Student: A tryptophan on a helix marks this site on a DUF4406 domain-containing protein from Bacillota.

The target is: MSKKMKVYIAGKITGLPDYKENFAEVEEKLIKEGHLVMNPAILPEGFPWEAYMPICYAMIDACDTVCMLGNWIDSKGARMEYVYAKKQGKVLMFEVEDTNEITDVHIEEK

The starting nanobody is: QVQLVESGGALVQPGGSLRLSCAASGFIFSIVAMRWYRQAPGKEREWVAAIDTPSGSTTYEDSVKGRFTISRDDARNTVYLQMNSLKPEDTAVYYCAAIVLDDSDGENAGKVYYHWGQGTQVTVSS

The two are predicted to dock like this:
């Protein structure tokens, strides 16, 4: 039985018209697995990119887990959140883009 | 630093198969993806296939889908490119790239760096 986690979703938003659907699919799966989900895709659009990063870091702080969407390497914001999450000792999960499978990978920082 | 060594390039007839290997060494814990690129004479280097670490997710350029398969042996830190149904237009130098994520604080946070191998020649004779 998997442990219930508090999960922030990280992934590419800029340049993806349908990014909200990508985030919502992973959120729904995580909720069905019994997790509490922090989804940054609910944030209003139109602010400078720099304004979102402190907000998203605070969202990550509230979570014990960060789930990286399959497109995360192509997003500077998501890569910055990956680095932040690793440094803060968060559990990391990864979506497999082709199958929407989430791979549970624990990266320990000490 | 990361070091990459490709091997397996050869001369083959159209319709033939090859398997390329890319062995990674050095500070491999910073690698977040391995990718294959190719460069034909007089052309720009183009992306062929990628595998994301640690998820194992794979993606392909449209012209090679169904013919090429990228895979990884985590125990050996080696990535493979299985190439089937080879065509003359597949002739190129094939390069392995490692995508290294800068995990330092500050202004470099989230930057990615490409590390390249020396390349291996694949020739498909018509």
């Amino acid at each position: 039985m998997s442990k219930k986690m508090k999960v922030y979703i990280a992934g590419k938003i800029t340049g993806l018209p349908d990014y909200k659907e990508n985030f919502a699919e992973v959120e729904e799966k995580l909720i069905k697995e019994g997790h509490l989900v922090m989804n940054p895709a609910i944030l209003p659009e139109g602010f400078p990119w720099e304004a979102y990063m402190p907000i998203c870091y605070a969202m990550i702080d509230a979570c014990d887990t960060v789930c990286m969407l399959g497109n995360w390497i192509d997003s500077k914001g998501a890569r910055m959140e990956y680095v932040y999450a690793k440094k803060q000792g968060k559990v990391l999960m990864f979506e497999v883009e082709d199958t929407n499978e989430i791979t549970d990978v624990h990266i320990e920082e000490k | 630093q990361v070091q990459l060594v490709e091997s397996g390039g050869a001369l083959v007839q159209p319709g033939g198969s090859l398997r390329l290997s890319c062995a990674a060494s050095g500070f491999i814990f910073s690698i977040v993806a391995m990718r294959w690129y190719r460069q034909a004479p007089g052309k720009e280097r183009e992306w062929v296939a990628a595998i994301d670490t640690p998820s194992g997710s794979t993606t392909y350029e449209d012209s090679v889908k169904g013919r090429f398969t990228i895979s990884r042996d985590d125990a050996r830190n080696t990535v493979y490119l299985q190439m089937n149904s080879l065509k003359p237009e597949d002739t190129a130098v094939y390069y392995c790239a490692a995508i290294v994520l800068d995990d330092s604080d500050g202004e470099n946070a989230g930057k990615v760096y490409y590390h390249w191998g020396q390349g291996t020649q694949v020739t498909v004779s018509s």

Numbering runs sequentially along each chain, not by an antibody scheme. How firm is the evidence?

Tutor: All structures and outcomes here are computed rather than measured, so they are plausible but unconfirmed. Each variant alters the template, the best design so far.

Student: In CDR2, Ser57 rests on target Val96, while CDR3's Asp102 grazes target Val83. What about Ser57 to Lys with Asp102 to Gln?

Tutor: That is a large predicted loss. No reliable pose emerges, so contacts cannot explain it.

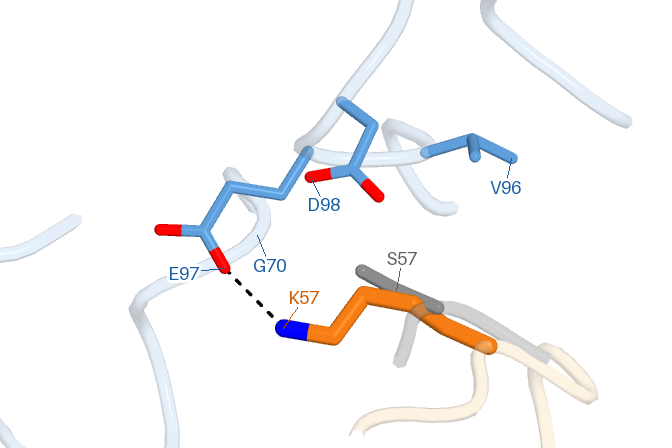
Ser57 to Lys near target Val96, with the old side chain gray, the new orange and target residues blue. The close-ups each come from a single predicted structure, whose polar contacts are dashed; some don't hold up in repeat predictions, and the text doesn't count them.

Student: In CDR3, Leu101 lies against target Arg79, Tyr82 and Val83, and Gly110's backbone hydrogen-bonds to that arginine. What of Leu101 to Trp and Gly110 to Leu?

Tutor: The calculation strongly disfavors them and cannot place the binder confidently. Added bulk may crowd the target helix.

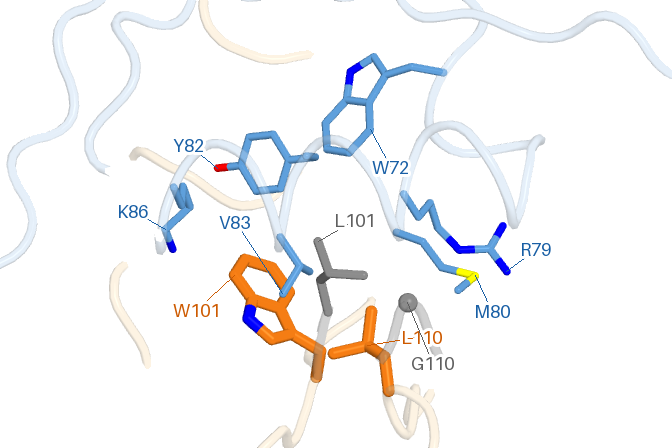
Leu101 to Trp and Gly110 to Leu near target Arg79 and Tyr82.

Student: CDR2's Pro54 and Ser55 touch target Phe94. Suppose we take Pro54 to Ala, Ser55 to Gly and Gly110 to Asn?

Tutor: This is a far poorer predicted binder, with no dependable pose. Smaller residues might leave the target's aromatic ring uncovered, or Gly110 may be hard to replace.

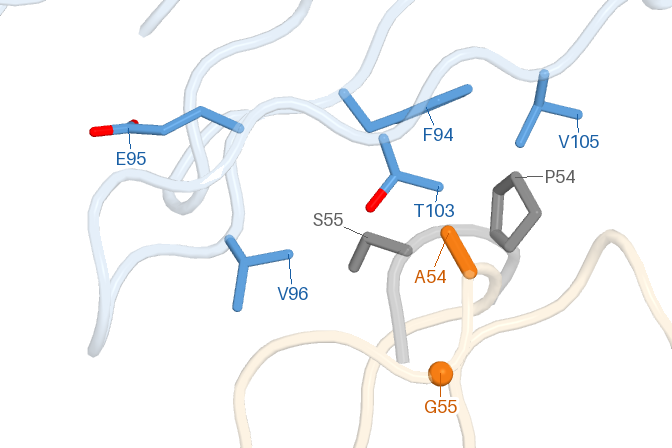
Pro54 to Ala and Ser55 to Gly near target Phe94.

Student: CDR1's Val32 contacts target Trp72 and Ile73, and CDR3's Val112 meets target Arg79. How about Val32 to Leu, Gly110 to Asp and Val112 to Tyr?

Tutor: They underperform badly in silico. Placement is uncertain, though all three enlarge residues that may have little room.

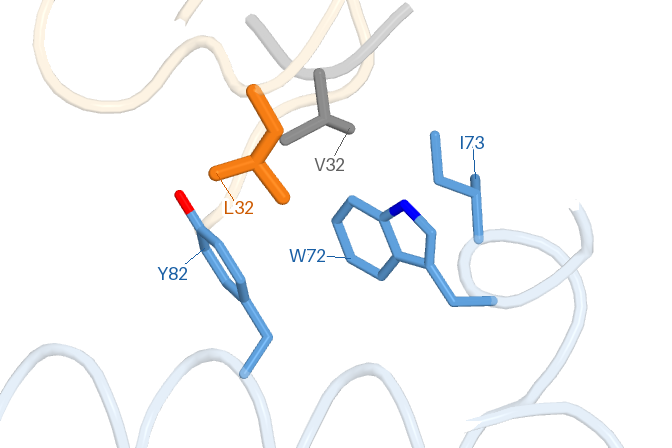
Val32 to Leu near target Trp72 and Ile73.

Student: CDR2's Thr58 brushes target Asp98. What if Thr58 to Lys joins Ser55 to Phe and Leu101 to Val?

Tutor: The result is a predicted loss. Phe55 finds no lasting partner, and Val101 keeps only target Arg79, perhaps being too short to span the helix.

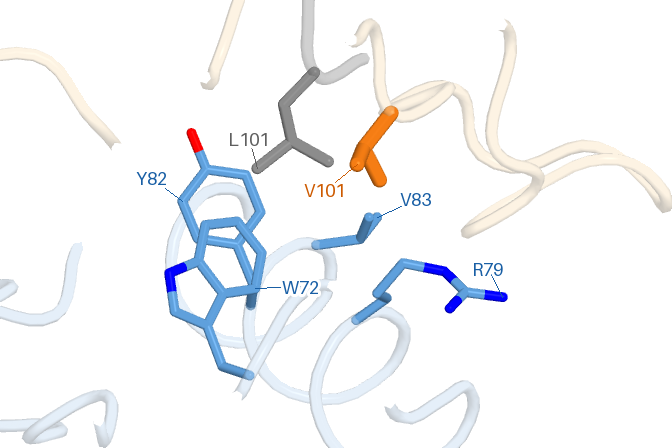
Leu101 to Val near target Arg79, Tyr82 and Val83.

Student: And Pro54 to Trp, Thr58 to His and Val112 to Trp, beside target Phe94, Asp98 and Arg79 respectively?

Tutor: They are predicted to destabilize the complex greatly. No convincing pose remains, and the two indole rings may simply not fit.

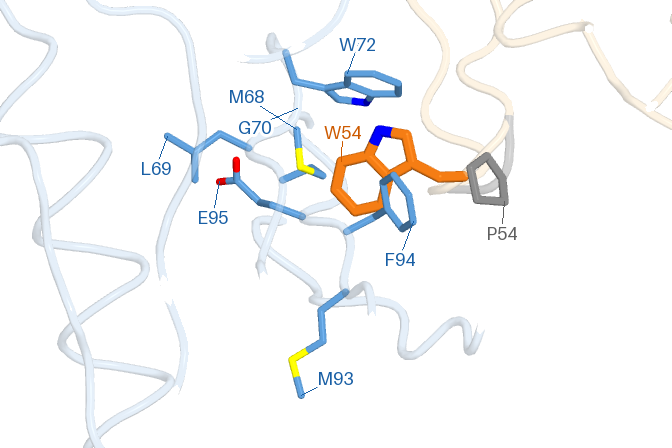
Pro54 to Trp near target Trp72 and Phe94.

Student: Back at the pair touching target Arg79, what do Leu101 to Tyr and Gly110 to Thr do?

Tutor: They bring a large predicted loss and an unresolved pose. Branched threonine may resist a backbone shape that glycine allows.

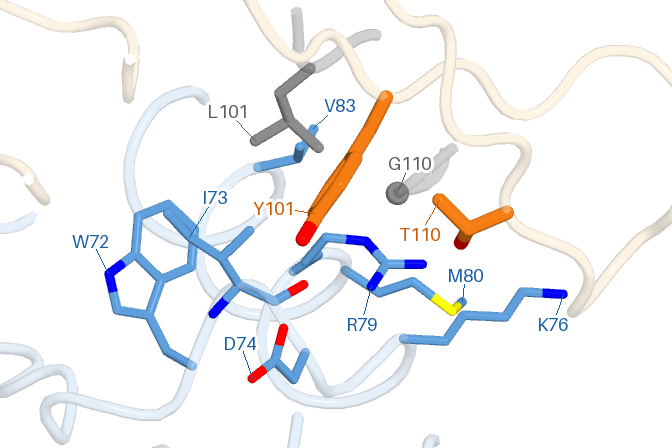
Leu101 to Tyr and Gly110 to Thr near target Arg79 and Val83.

Student: What about Val32 to Met, Ser55 to Met and Leu101 to Phe, at contacts with target Trp72, Phe94 and Tyr82?

Tutor: That variant is heavily disfavored by the calculation, with no trustworthy placement. Extra hydrophobic surface alone seems insufficient.

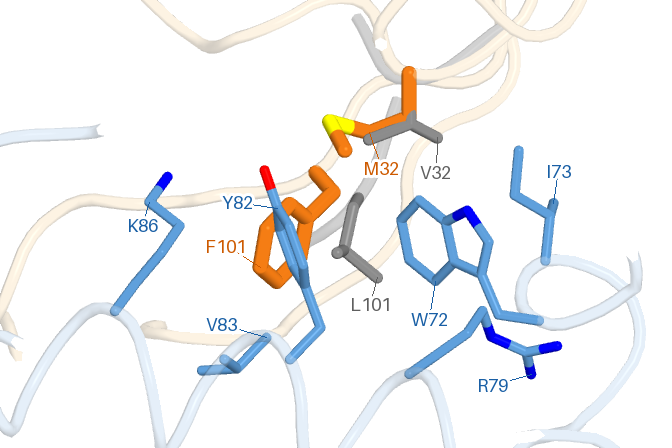
Leu101 to Phe and Val32 to Met near target Trp72 and Tyr82.

Student: CDR3's Asp105 forms a salt bridge with target Lys87. How does Asp105 to Tyr fare with Leu101 to Trp?

Tutor: It is a much poorer predicted binder, lacking a settled pose. Losing the charge pair or crowding position 101 could be responsible.

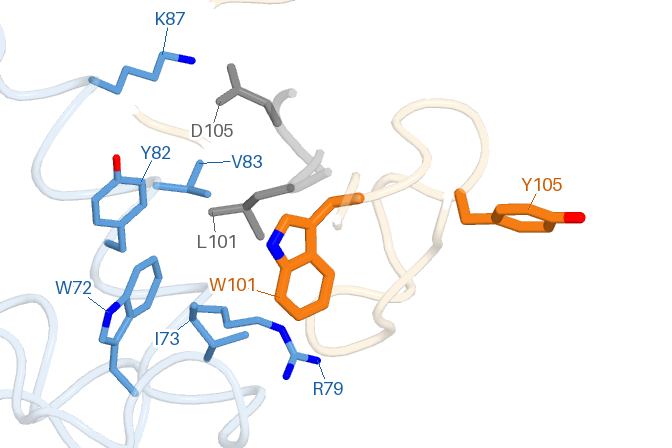
Leu101 to Trp and Asp105 to Tyr near target Tyr82 and Lys87.

Student: CDR1's Phe29 and Ser30 make no consistent target contact. What follows from Phe29 to Glu and Ser30 to Trp?

Tutor: A predicted gain, and this becomes the template. Glu29 makes a backbone hydrogen bond to target Lys86, while Trp30 covers target Tyr82, Val83, Lys86 and Lys87. Its broad ring plausibly suits the tyrosine and the lysines' hydrocarbon stems, though neither substitution is tested alone.

The pose also shifts. Binder Asp103 takes over Asp105's salt bridge to target Lys87, binder Asp52 hydrogen-bonds to target Trp72, and binder Arg35 loses its bridge to target Asp74.

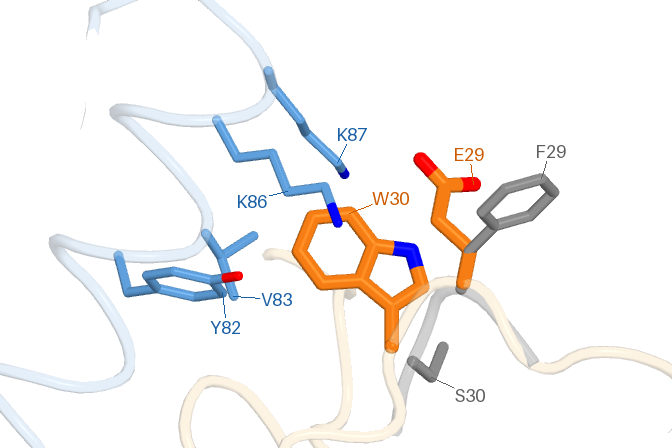
Ser30 to Trp and Phe29 to Glu near target Tyr82, Val83, Lys86 and Lys87.

Student: On that template, what of Ser55 to Met and Gly110 to Ile, at the contacts with target Phe94 and Arg79?

Tutor: The pair underperforms severely in silico and yields no clear pose. Isoleucine might distort the loop where glycine's backbone meets the arginine.

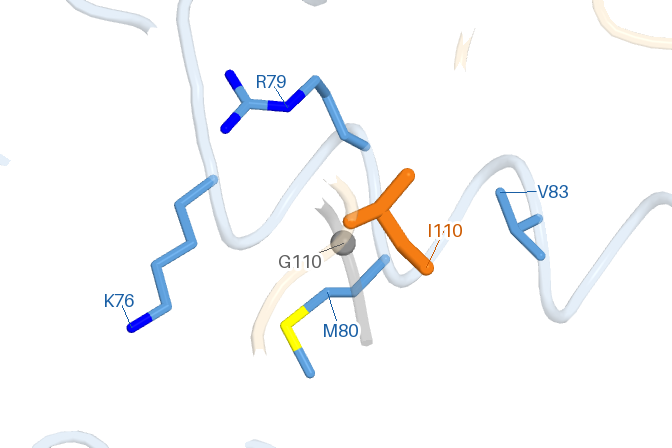
Gly110 to Ile near target Arg79 and Met80.

Student: CDR3's Tyr113 leans on target Lys110, and Asp102 still skims target Val83. What about Asp102 to Tyr and Tyr113 to Arg?

Tutor: They are predicted to destabilize the complex. Tyr102 stays peripheral, and Arg113 holds no lasting contact, possibly repelled by the lysine. Binder Leu101 also loses target Val83, and binder Asp103 loses its salt bridge.

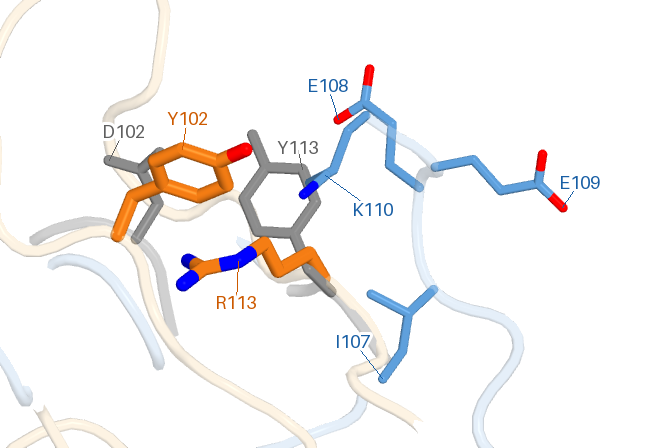
Tyr113 to Arg and Asp102 to Tyr, with target Glu109 and Lys110.

Student: Binder Trp30 and Asp103 both engage target Lys87, and Gly110 still holds target Arg79. How do Trp30 to Arg, Asp103 to Ala and Gly110 to Glu fare?

Tutor: They give a large predicted loss, and the binder cannot be placed reliably. Adding a positive charge beside the target's lysines while removing an acid may hurt, as may replacing the glycine.

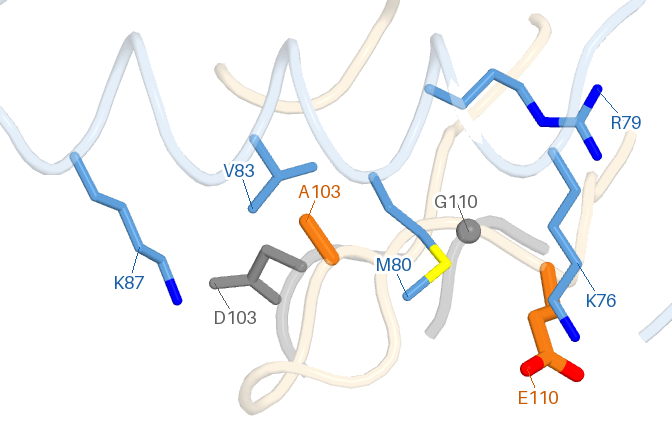
Gly110 to Glu and Asp103 to Ala near target Arg79 and Lys87.

Student: Binder Glu29 and Trp30 meet the helix around target Lys86, and CDR3's Ile99 touches target Ile107. Suppose we take Glu29 to Tyr, Trp30 to Gln and Ile99 to Val?

Tutor: The prediction is essentially unchanged, so the template stays. In a shifted pose, Tyr29 has no steady partner, Val99 only grazes target Ile73, and the bridge to target Lys87 returns to binder Asp105. Gln30 rests on target Tyr82 and hydrogen-bonds to it and Lys86, so polar contacts may make up for the lost ring.

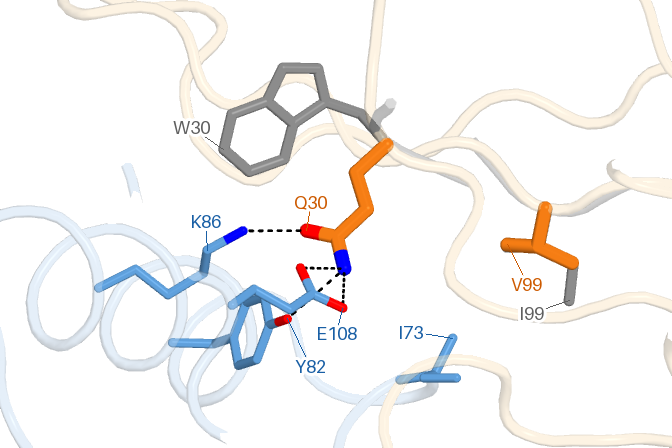
Trp30 to Gln and Ile99 to Val near target Ile73, Tyr82 and Lys86.

Student: Binder Pro54 and Ser55 still sit on target Phe94, and Val112 lies against target Arg79 and Ile107. What about Pro54 to Leu, Ser55 to Gln and Val112 to Leu?

Tutor: This variant is favored by the calculation and becomes the template. Leu54 reaches target Trp72, Tyr82 and Phe94. Gln55 keeps target Phe94 and hydrogen-bonds to target Glu97 and the backbone of Glu95. Leu112 adds target Ile73 and a hydrogen bond between its backbone and that of target Glu108.

Elsewhere, binder Glu29 gains a salt bridge to target Lys86, while binder Val32 and Asp52 let go of target Trp72. The leucines probably fill hydrophobic space where aromatic rings would be too bulky, but the three substitutions share the credit.

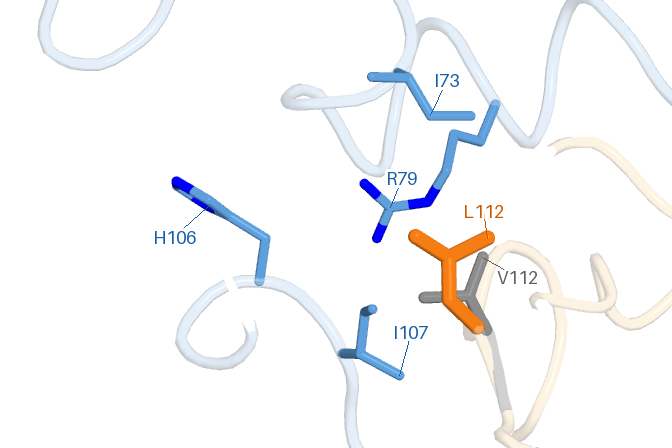
Val112 to Leu near target Ile73, Arg79 and Ile107.

Student: CDR2's Asp52 lies near the similarly charged target Glu97. In CDR3, Ala109 touches target Met80, and Lys111 has no regular partner. What of Asp52 to Glu, Ala109 to Ser and Lys111 to Glu?

Tutor: That is a poorer predicted binder. Glu111 gains a salt bridge to target Lys76, but Glu52 faces another acid, target Asp98, and Ser109 only skims target Met80. Binder Leu112 also loses target Ile73, so looser packing may outweigh the new charge pair.

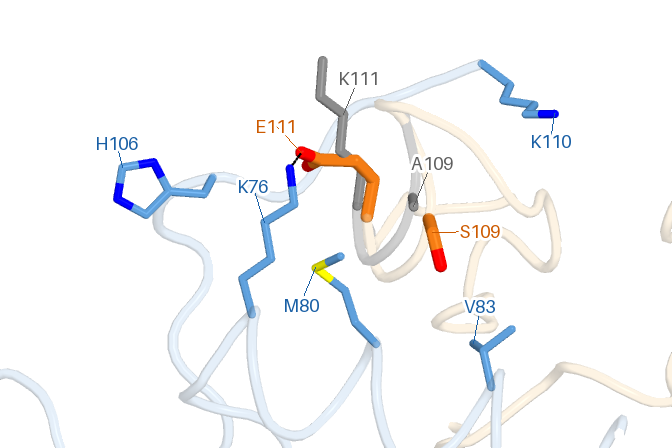
Ala109 to Ser and Lys111 to Glu near target Lys76 and Met80.

Student: CDR3's Tyr114 rests on target Ile107 and Glu109. What if Tyr114 to Glu accompanies Asp52 to Glu and Ala109 to Ser?

Tutor: The variant underperforms in silico. Glu52 now touches target Ile102 and Ser109 keeps target Met80, but Glu114 scarcely reaches target Ile107, and binder Leu112 again loses target Ile73. Trading a ring for an acid beside target Glu109 is a plausible cause.

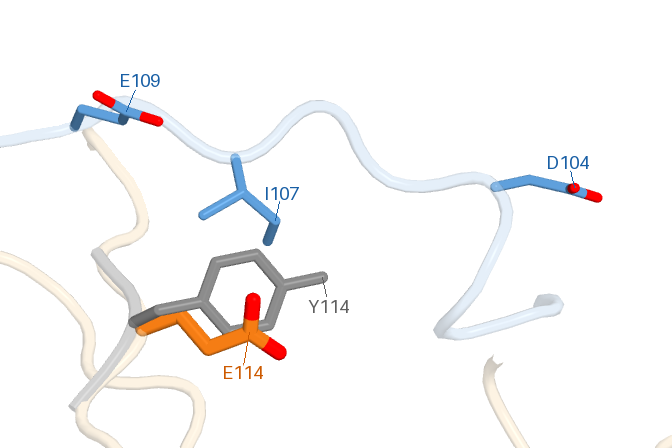
Tyr114 to Glu near target Ile107 and Glu109.

Student: Which design comes out best overall?

Tutor: The one carrying Phe29 to Glu, Ser30 to Trp, Pro54 to Leu, Ser55 to Gln and Val112 to Leu. It is a far better predicted binder than the start, with an interface modelled at moderate confidence.

Its sequence is: QVQLVESGGALVQPGGSLRLSCAASGFIEWIVAMRWYRQAPGKEREWVAAIDTLQGSTTYEDSVKGRFTISRDDARNTVYLQMNSLKPEDTAVYYCAAIVLDDSDGENAGKLYYHWGQGTQVTVSS

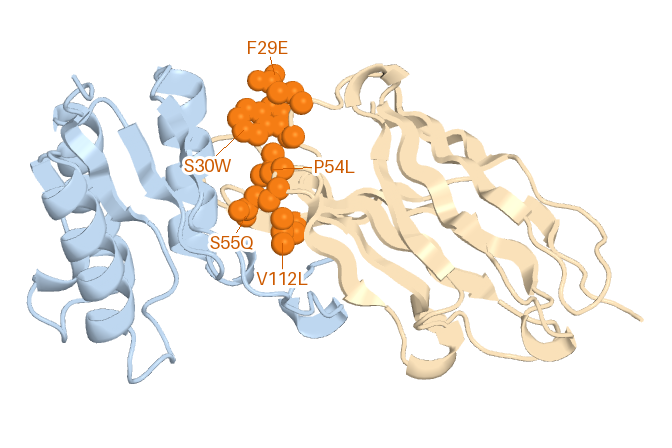
The final complex, with the target pale blue, the binder pale orange and the side chains that differ from the start as orange spheres.

Student: So what does this target want from a binder?

Tutor: The predictions favor leucines at binder positions 54, 101 and 112, covering the patch around target Trp72, Ile73, Arg79, Tyr82 and Phe94. They favor tryptophan at 30 against the helix, though glutamine may serve, and acids at 29 and 103 facing target Lys86 and Lys87. Binder Gln55 supplies hydrogen bonds at the acidic edge, and binder Tyr114 covers target Ile107.

They disfavor aromatic rings at binder positions 54, 101 and 112, charged replacements for binder Tyr113 and Tyr114, and every replacement tried for binder Gly110. Since the substitutions always come in groups, each of these preferences remains an inference.